Substitutions in a minibinder against a SnoaL-like protein

The target is a bacterial SnoaL-like domain-containing protein.

Target sequence: MRFACPISAGRFLESYGAPGLDSPRKNVVRRYIDGFNRLDEAQVKSCLSESMRWTLFGHFQITGKSKQHKQINGLPDCEGPPRITIRHLVEEGETIMAELFCELDRKDGSVMRLAMAEVYIFEDDLIAERRAFATPLVENAFR

Starting binder sequence: MIFDNDNYMAIEAYAIGETKEVDGKEYELYEAIVYDRKTKKAGLAYAVYDEEKDEISFFKDKN

Folding the sequences together gives this model.
């Protein structure tokens, strides 16, 4: 045993190693996801640039002021909020990449599960583009 | 929000590899998690996006 202060090193490494606590942009992503988990639209909007774009690569890009829409038969079968878990956040400059997992309870007692990877492009400290990839998991942890 | 209309906000969406005809036009079909502003609850819906009009339509059923 040494006087090298194992307590100091342990406390420092643990505090220093906490993801997102020392990054404003990672904290914006956390607040954004928490907003969805709370169904708090104002919180979600507070994280977004006015010029926010949602990009679905291979399909289309929605640019801000998308509008409605037809009358539609009975929507939705609502069964509590989603439970979106942030597994990893990685930051490079103005880009945050997120590994996410989502669960949503259906009224029939089943659970929808999505594996998700999303890329957030920032302008200042607001999300200006969301690039989303998601796939449902229907059998197990990977299919 | 960006993926919403007067009644719904999209939380997440993904293409399901199917199409749907709406008003004589063929669209890629999406499944979406939505927030319903009237009921204050989340749920699942099908969706299509009209790029020309920048409009999203939600449906309970595929048909």
């Amino acid at each position: 045993m040494r006087f090298a202060c194992p307590i100091s090193a342990g406390r420092f490494l643990e505090s220093y190693g906490a993801p997102g606590l020392d990054s404003p942009r990672k904290n914006v992503v956390r607040r954004y996801i928490d907003g969805f988990n709370r169904l708090d639209e104002a919180q979600v909007k507070s994280c977004l640039s006015e010029s926010m774009r949602w990009t679905l690569f291979g399909h289309f890009q929605i640019t801000g002021k998308s509008k409605q829409h037809k009358q539609i038969n009975g929507l939705p079968d609502c069964e509590g909020p989603p439970r979106i878990t942030i597994r990893h956040l990685v930051e490079e400059g103005e880009t945050i990449m997120a590994e996410l997992f989502c669960e949503l309870d259906r009224k029939d007692g089943s659970v929808m599960r999505l594996a998700m990877a999303e890329v957030y492009i920032f302008e200042d400290d607001l999300i200006a583009e969301r690039r989303a990839f998601a796939t449902p998991l229907v059998e197990n942890a990977f299919r | 929000m960006i993926f919403d209309n007067d009644n719904y906000m999209a939380i997440e969406a993904y293409a399901i590899g199917e199409t749907k005809e709406v008003d004589g036009k063929e669209y890629e079909l999406y499944e979406a998690i939505v927030y319903d502003r009237k009921t204050k609850k989340a749920g699942l819906a099908y969706a299509v996006y009209d790029e020309e009009k920048d409009e999203i339509s939600f449906f309970k059923d595929k048909n």

Every structure and every effect on binding described here is a computational prediction, not a measurement.

Round 1 combines E12M and F59Y, and the modelled interaction is essentially unchanged. On the binder's first strand, Glu12 forms a salt bridge with the target's Arg130 but also sits near its like-charged Glu118. Methionine gives up both and reaches the target's Ile84 and Cys102, possibly an even trade. Binder Tyr59 meets the target's Gln71. The starting design remains the current lead.

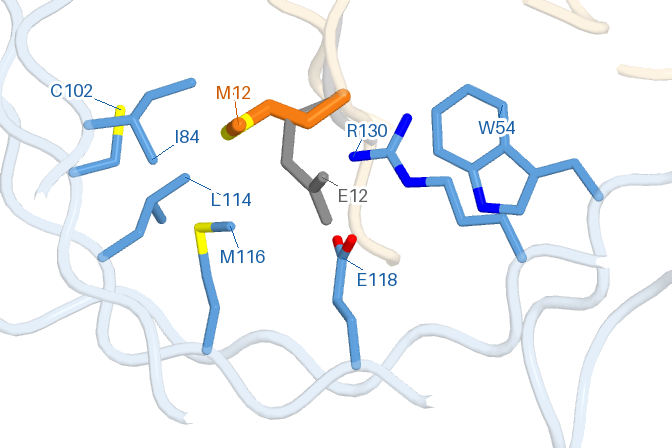
E12M near target Ile84, Cys102, Glu118 and Arg130, with the old side chain gray, the new one orange and target residues blue. Only one of the repeated predictions is pictured each time, with dashes for its possible hydrogen bonds; a bond that most other predictions lack is treated as absent in the text.

Round 2 tries L44F, which is computed to be unfavorable. Leu44, on the binder's fourth strand, rests against the target's Leu104, Arg106 and Met112. Phenylalanine keeps these and adds the target's Cys78, so the contacts do not explain the setback. The substitution is dropped.

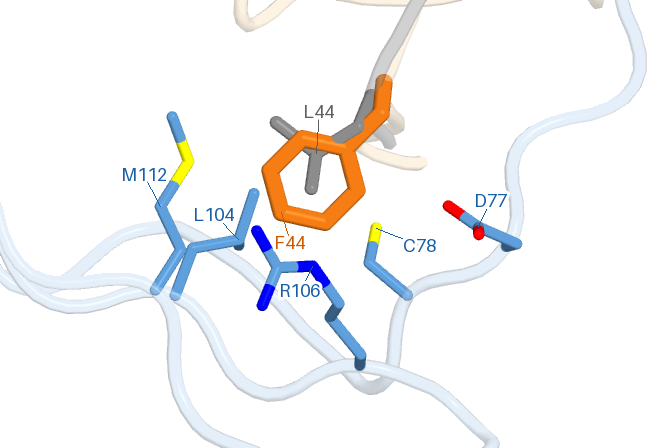
L44F with target Cys78, Leu104, Arg106 and Met112.

In round 3, A10S has a neutral predicted effect. Alanine and serine at this first-strand position both touch the target's Trp54, and the added hydroxyl finds no hydrogen-bond partner on the target. The current lead stays.

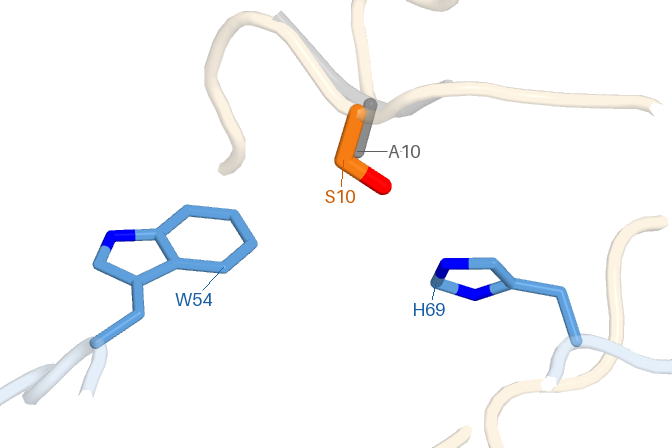
A10S beside target Trp54 and His69.

Round 4 pairs E31F with A42V, and the modelled interaction gets stronger. Binder Glu31 only grazes the target's Met112, whereas phenylalanine lies against it. On the fourth strand, binder Val42 keeps alanine's contact with the target's Leu39 and extends to its Cys78 and Leu104. Both add nonpolar contact, so either could be responsible. This variant becomes the current lead.

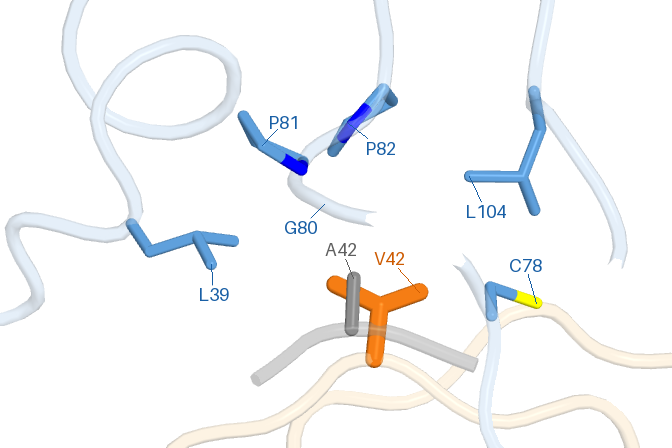
A42V with target Leu39, Cys78 and Leu104.

Round 5 introduces D6M and D54G, with a strongly negative predicted effect. In the current lead, the binder's loop residue Asp6 hydrogen-bonds to the backbone of target Gln68, and its fifth-strand Asp54 bonds to target Ser66 and Lys67. The variant has no reliable pose. Lost side-chain hydrogen bonds or glycine's flexibility could be the cause, and both substitutions are discarded.

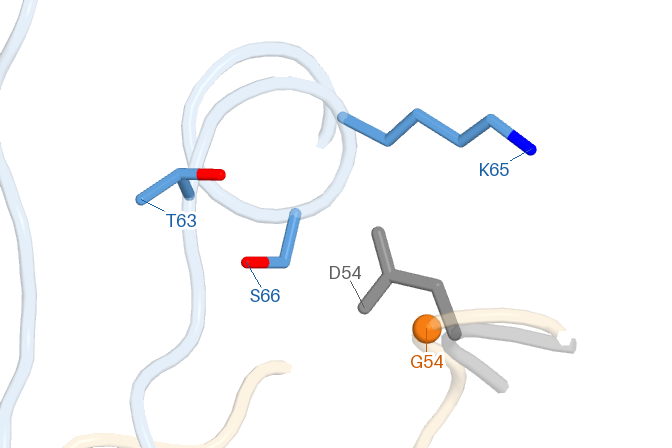
D54G near target Thr63, Lys65 and Ser66.

R37K, in round 6, is computed to be unfavorable. Lysine in this binder loop preserves arginine's salt bridge with the target's Glu41, so the local contacts offer no explanation, although the binder's N-terminal loop loses some contacts elsewhere. Arginine is retained.

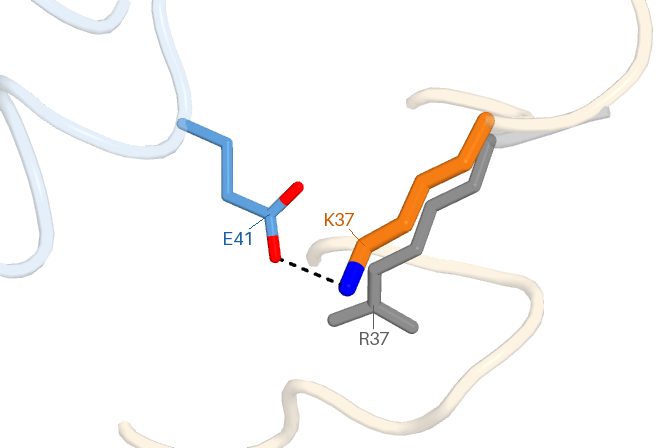
R37K beside target Glu41.

With I11L and V42F in round 7, the modelled interaction gets much weaker. Binder Leu11 keeps isoleucine's contacts with the target's Phe36 and Pro82 and adds its Ile84. Binder Phe42 now reaches the same Phe36 and Pro82, so the two side chains may crowd one patch. Binder Asp6 also leaves the target's Gln68. Neither substitution is kept.

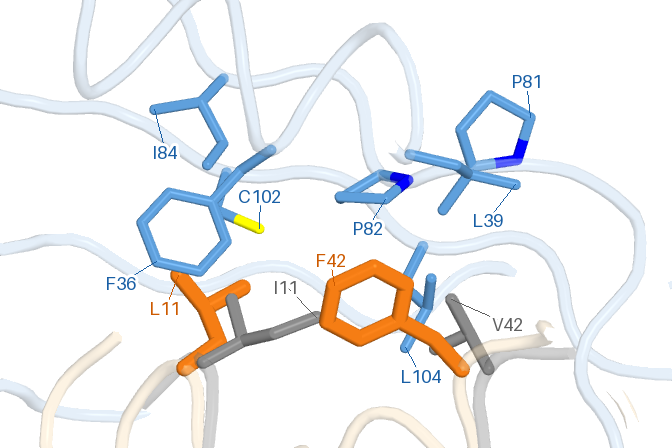
V42F and I11L with target Phe36, Leu39, Pro82, Ile84 and Leu104.

Round 8 tests N7K alone, and the predicted effect is strongly negative. Asn7, in the binder's N-terminal loop, only brushes the target's Gln68 and Lys70, yet with lysine there the complex cannot be placed with confidence. Repulsion from the target's Lys70 is a plausible reason. The current lead stands.

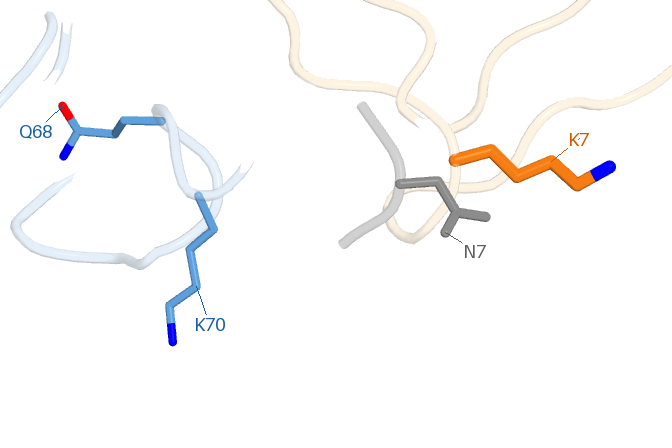
N7K near target Gln68 and Lys70.

In round 9, I11F and Y14F together are computed to be unfavorable. Both first-strand positions keep their partners: the target's Phe36, Pro82 and Arg130 for binder Phe11, and its Met112, Leu114, Ala134 and Pro136 for binder Phe14. Small losses elsewhere, including binder Ala10 leaving target Trp54, may reflect a shifted strand. The pair is set aside.

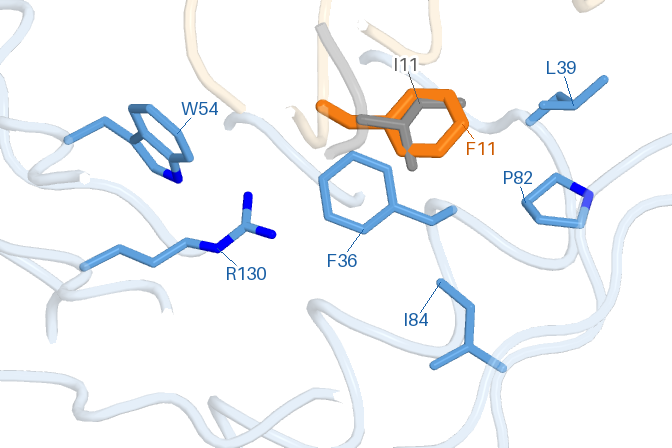
I11F with target Phe36, Pro82 and Arg130.

Round 10 combines N7K with E12D, and the modelled interaction weakens sharply. Binder Lys7 touches the target's Gln71. Binder Asp12 retains the salt bridge to target Arg130 and stays near target Glu118, but the shorter side chain no longer reaches target Met116 or Ala134. Since N7K alone is already computed to be very unfavorable, the role of E12D is unclear. Both are dropped.

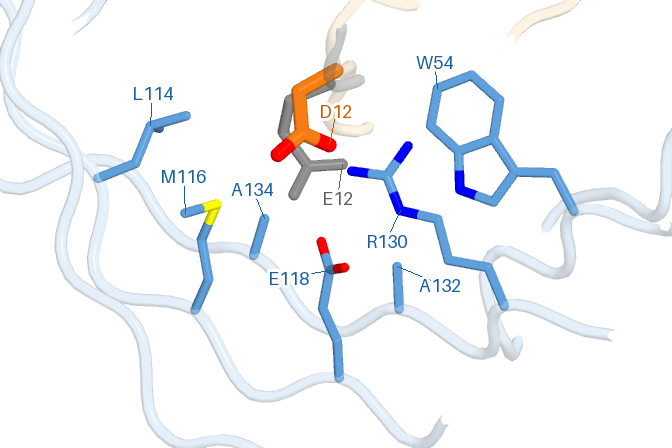
E12D with target Met116, Glu118, Arg130 and Ala134.

For M9D, in round 11, the predicted effect is strongly negative. Met9, on the binder's first strand, lies against the target's Phe36 and Glu41, and the variant yields no dependable pose. Aspartate would remove nonpolar contact with the ring and bring a negative charge near the glutamate, which probably accounts for the result. Methionine stays.

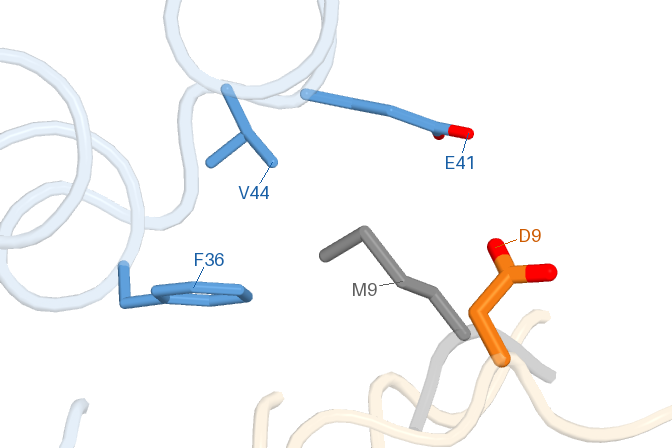
M9D laid onto the earlier design's pose, with target Phe36, Glu41 and Val44.

Round 12 brings V34I and I56L, which are computed to be highly unfavorable. Binder Val34 skims the target's Leu75, and isoleucine there makes no consistent contact. On the fifth strand, binder Ile56 touches target Ile62 and forms backbone hydrogen bonds with target Lys67 and His69. Leucine loses these and meets target Trp54 and Phe60 instead. Disrupted strand pairing may be the cost, and the pair is not carried forward.

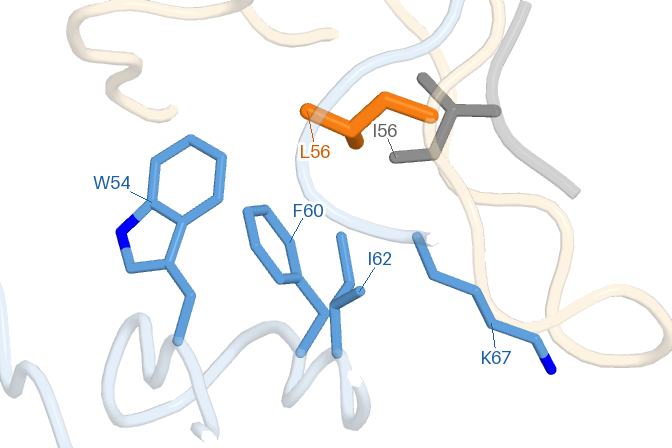
I56L with target Trp54, Phe60, Ile62 and Lys67.

In round 13, I33V makes the modelled interaction much weaker. Ile33, on the binder's third strand, spans the target's Leu104 and Met112, while valine, one carbon smaller, reaches only Leu104. Binder Ile2 also loses contacts. This hydrophobic patch appears to need isoleucine's reach, and isoleucine is kept.

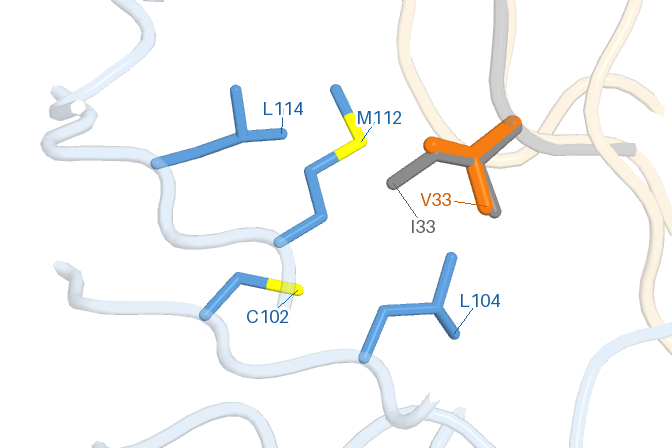
I33V with target Leu104 and Met112.

Round 14 tries A10I, and the predicted effect is positive. Binder Ile10 gives up alanine's contact with the target's Trp54 and only lightly touches its Phe36, Ile62 and Arg130. The benefit may be indirect: isoleucine favors strand structure, and nearby, binder Ala13 now meets target Trp54 while binder Asn7 and Tyr8 meet target Lys70. The variant becomes the current lead.

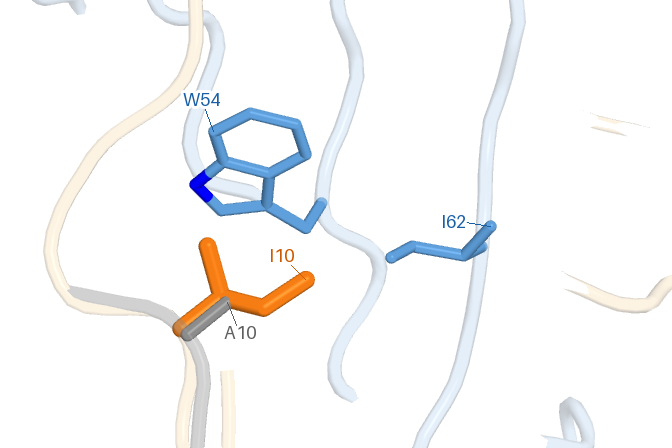
A10I near target Trp54 and Ile62.

E12S and L44I, in round 15, leave the modelled interaction about where it was. Binder Ser12 keeps only the contact with target Met116, shedding both the Arg130 salt bridge and the nearness to Glu118. As in round 1, attraction and repulsion may roughly cancel. Binder Ile44 swaps target Met112 for Leu104 and loses a backbone hydrogen bond to target Pro76. The current lead is unchanged.

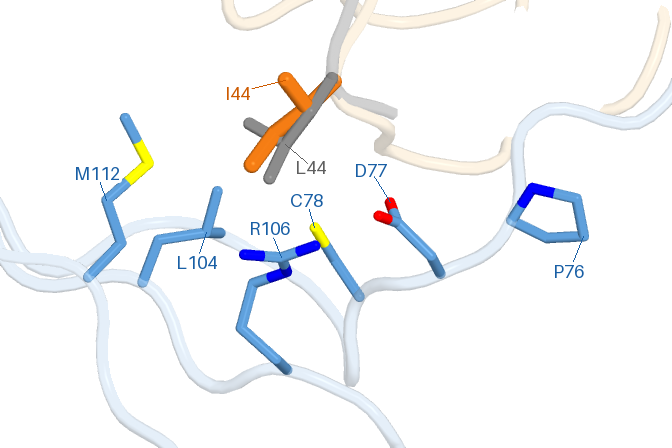
L44I with target Pro76, Cys78, Leu104, Arg106 and Met112.

Round 16 pairs A15G with Y35D, and the result is computed to be very unfavorable. In the current lead, binder Ala15 touches the target's His59 and binder Tyr35 covers its Leu39. No trustworthy pose emerges for the variant. Glycine may loosen the first strand, and aspartate would put a charge by the target's Leu39 and Glu41. Both are discarded.

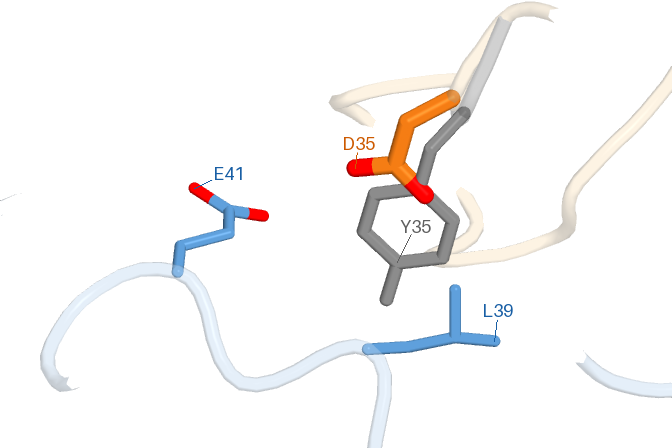
Y35D laid onto the earlier design's pose, with target Leu39 and Glu41.

In round 17, V42T and F59V have a large negative predicted effect. Binder Thr42 resembles valine in shape but is polar, and it hydrogen-bonds to the backbone of target Gly80 while losing target Leu39. Binder Val59 loses phenylalanine's contact with target Gln71 and merely grazes target Ile72. Either loss could matter, and neither substitution is adopted.

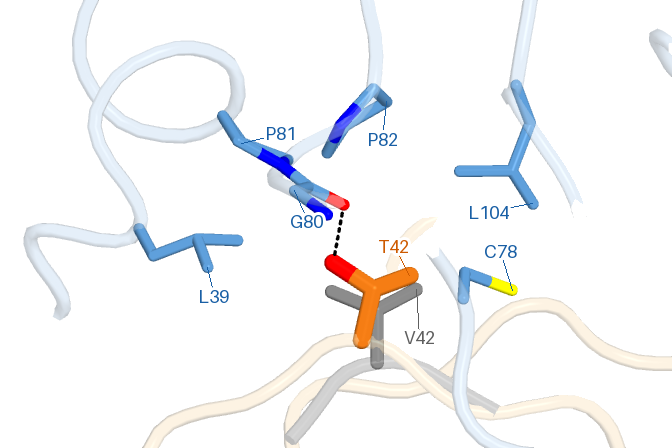
V42T with target Leu39, Cys78, Gly80 and Leu104.

Round 18 tests D6M with A13S, and the modelled interaction gets far weaker. Binder Met6 extends aspartate's contact with target Gln68 to Ser66 and Lys67, while binder Ser13 stays against target Trp54. These contacts do not account for the drop. D6M is shared with round 5, which casts suspicion on it without isolating it. The current lead stays.

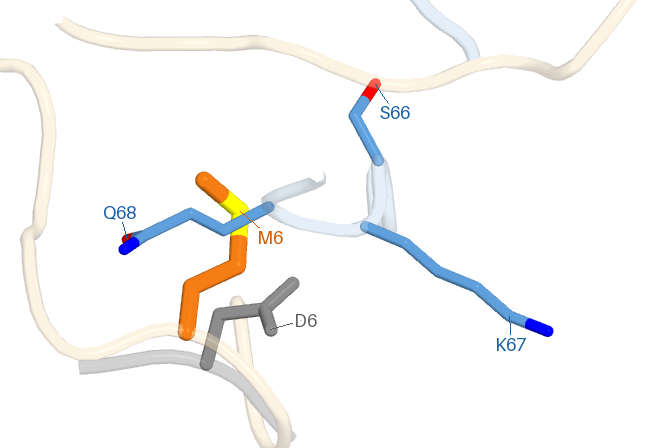
D6M with target Ser66, Lys67 and Gln68.

Round 19 combines N7H and F31Q, which together are computed to be favorable. Binder His7 keeps asparagine's contact with target Lys70 and adds a backbone hydrogen bond to target Gln68. Unlike lysine, histidine is mostly uncharged, which may suit this spot. Binder Gln31 loses most of phenylalanine's contact with target Met112, suggesting that contact is dispensable, though the two effects cannot be separated. Both substitutions are kept.

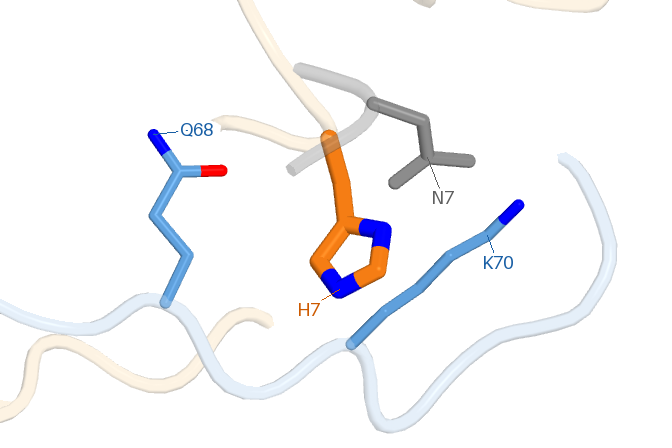
N7H beside target Gln68 and Lys70.

The round 19 design is the best overall. It differs from the start by N7H, A10I, E31Q and A42V, has a confidently modelled interface, and is predicted to bind far more strongly.

Final binder sequence: MIFDNDHYMIIEAYAIGETKEVDGKEYELYQAIVYDRKTKKVGLAYAVYDEEKDEISFFKDKN

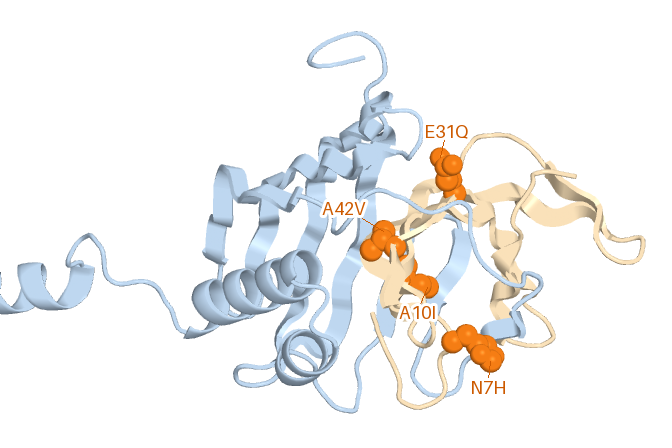
The final complex, with the target pale blue, the binder pale orange and side chains that differ from the start as orange spheres.

For this target, the predictions favor closely fitted nonpolar side chains on the binder's strands. Binder Met9 and Ile11 cover the target's Phe36, while binder Ile33, Val42 and Leu44 gather around its Leu104. Size appears to matter in both directions, since valine at binder position 33 and phenylalanine at 44 are each computed to be unfavorable. Isoleucine is preferred at binder position 10, and the best design retains aromatic Tyr14, Tyr30, Tyr35 and Tyr49 against largely hydrophobic target surfaces.

Among polar contacts, the predictions favor keeping binder Asp54, Ile56 and Phe58 paired through their backbones with the target's Lys67 to Gln71 segment, and arginine at binder position 37 facing target Glu41. Histidine or asparagine suits binder position 7, and aspartate is the safer choice at 6. Binder position 12 seems tolerant of methionine or serine despite the lost salt bridge.

The predictions argue against a positive charge near the target's Lys70 and a negative one near its Phe36 and Glu41. Less certainly, because these changes come only in pairs, they also disfavor glycine in the contacting strands and a bulky or polar side chain at binder position 42.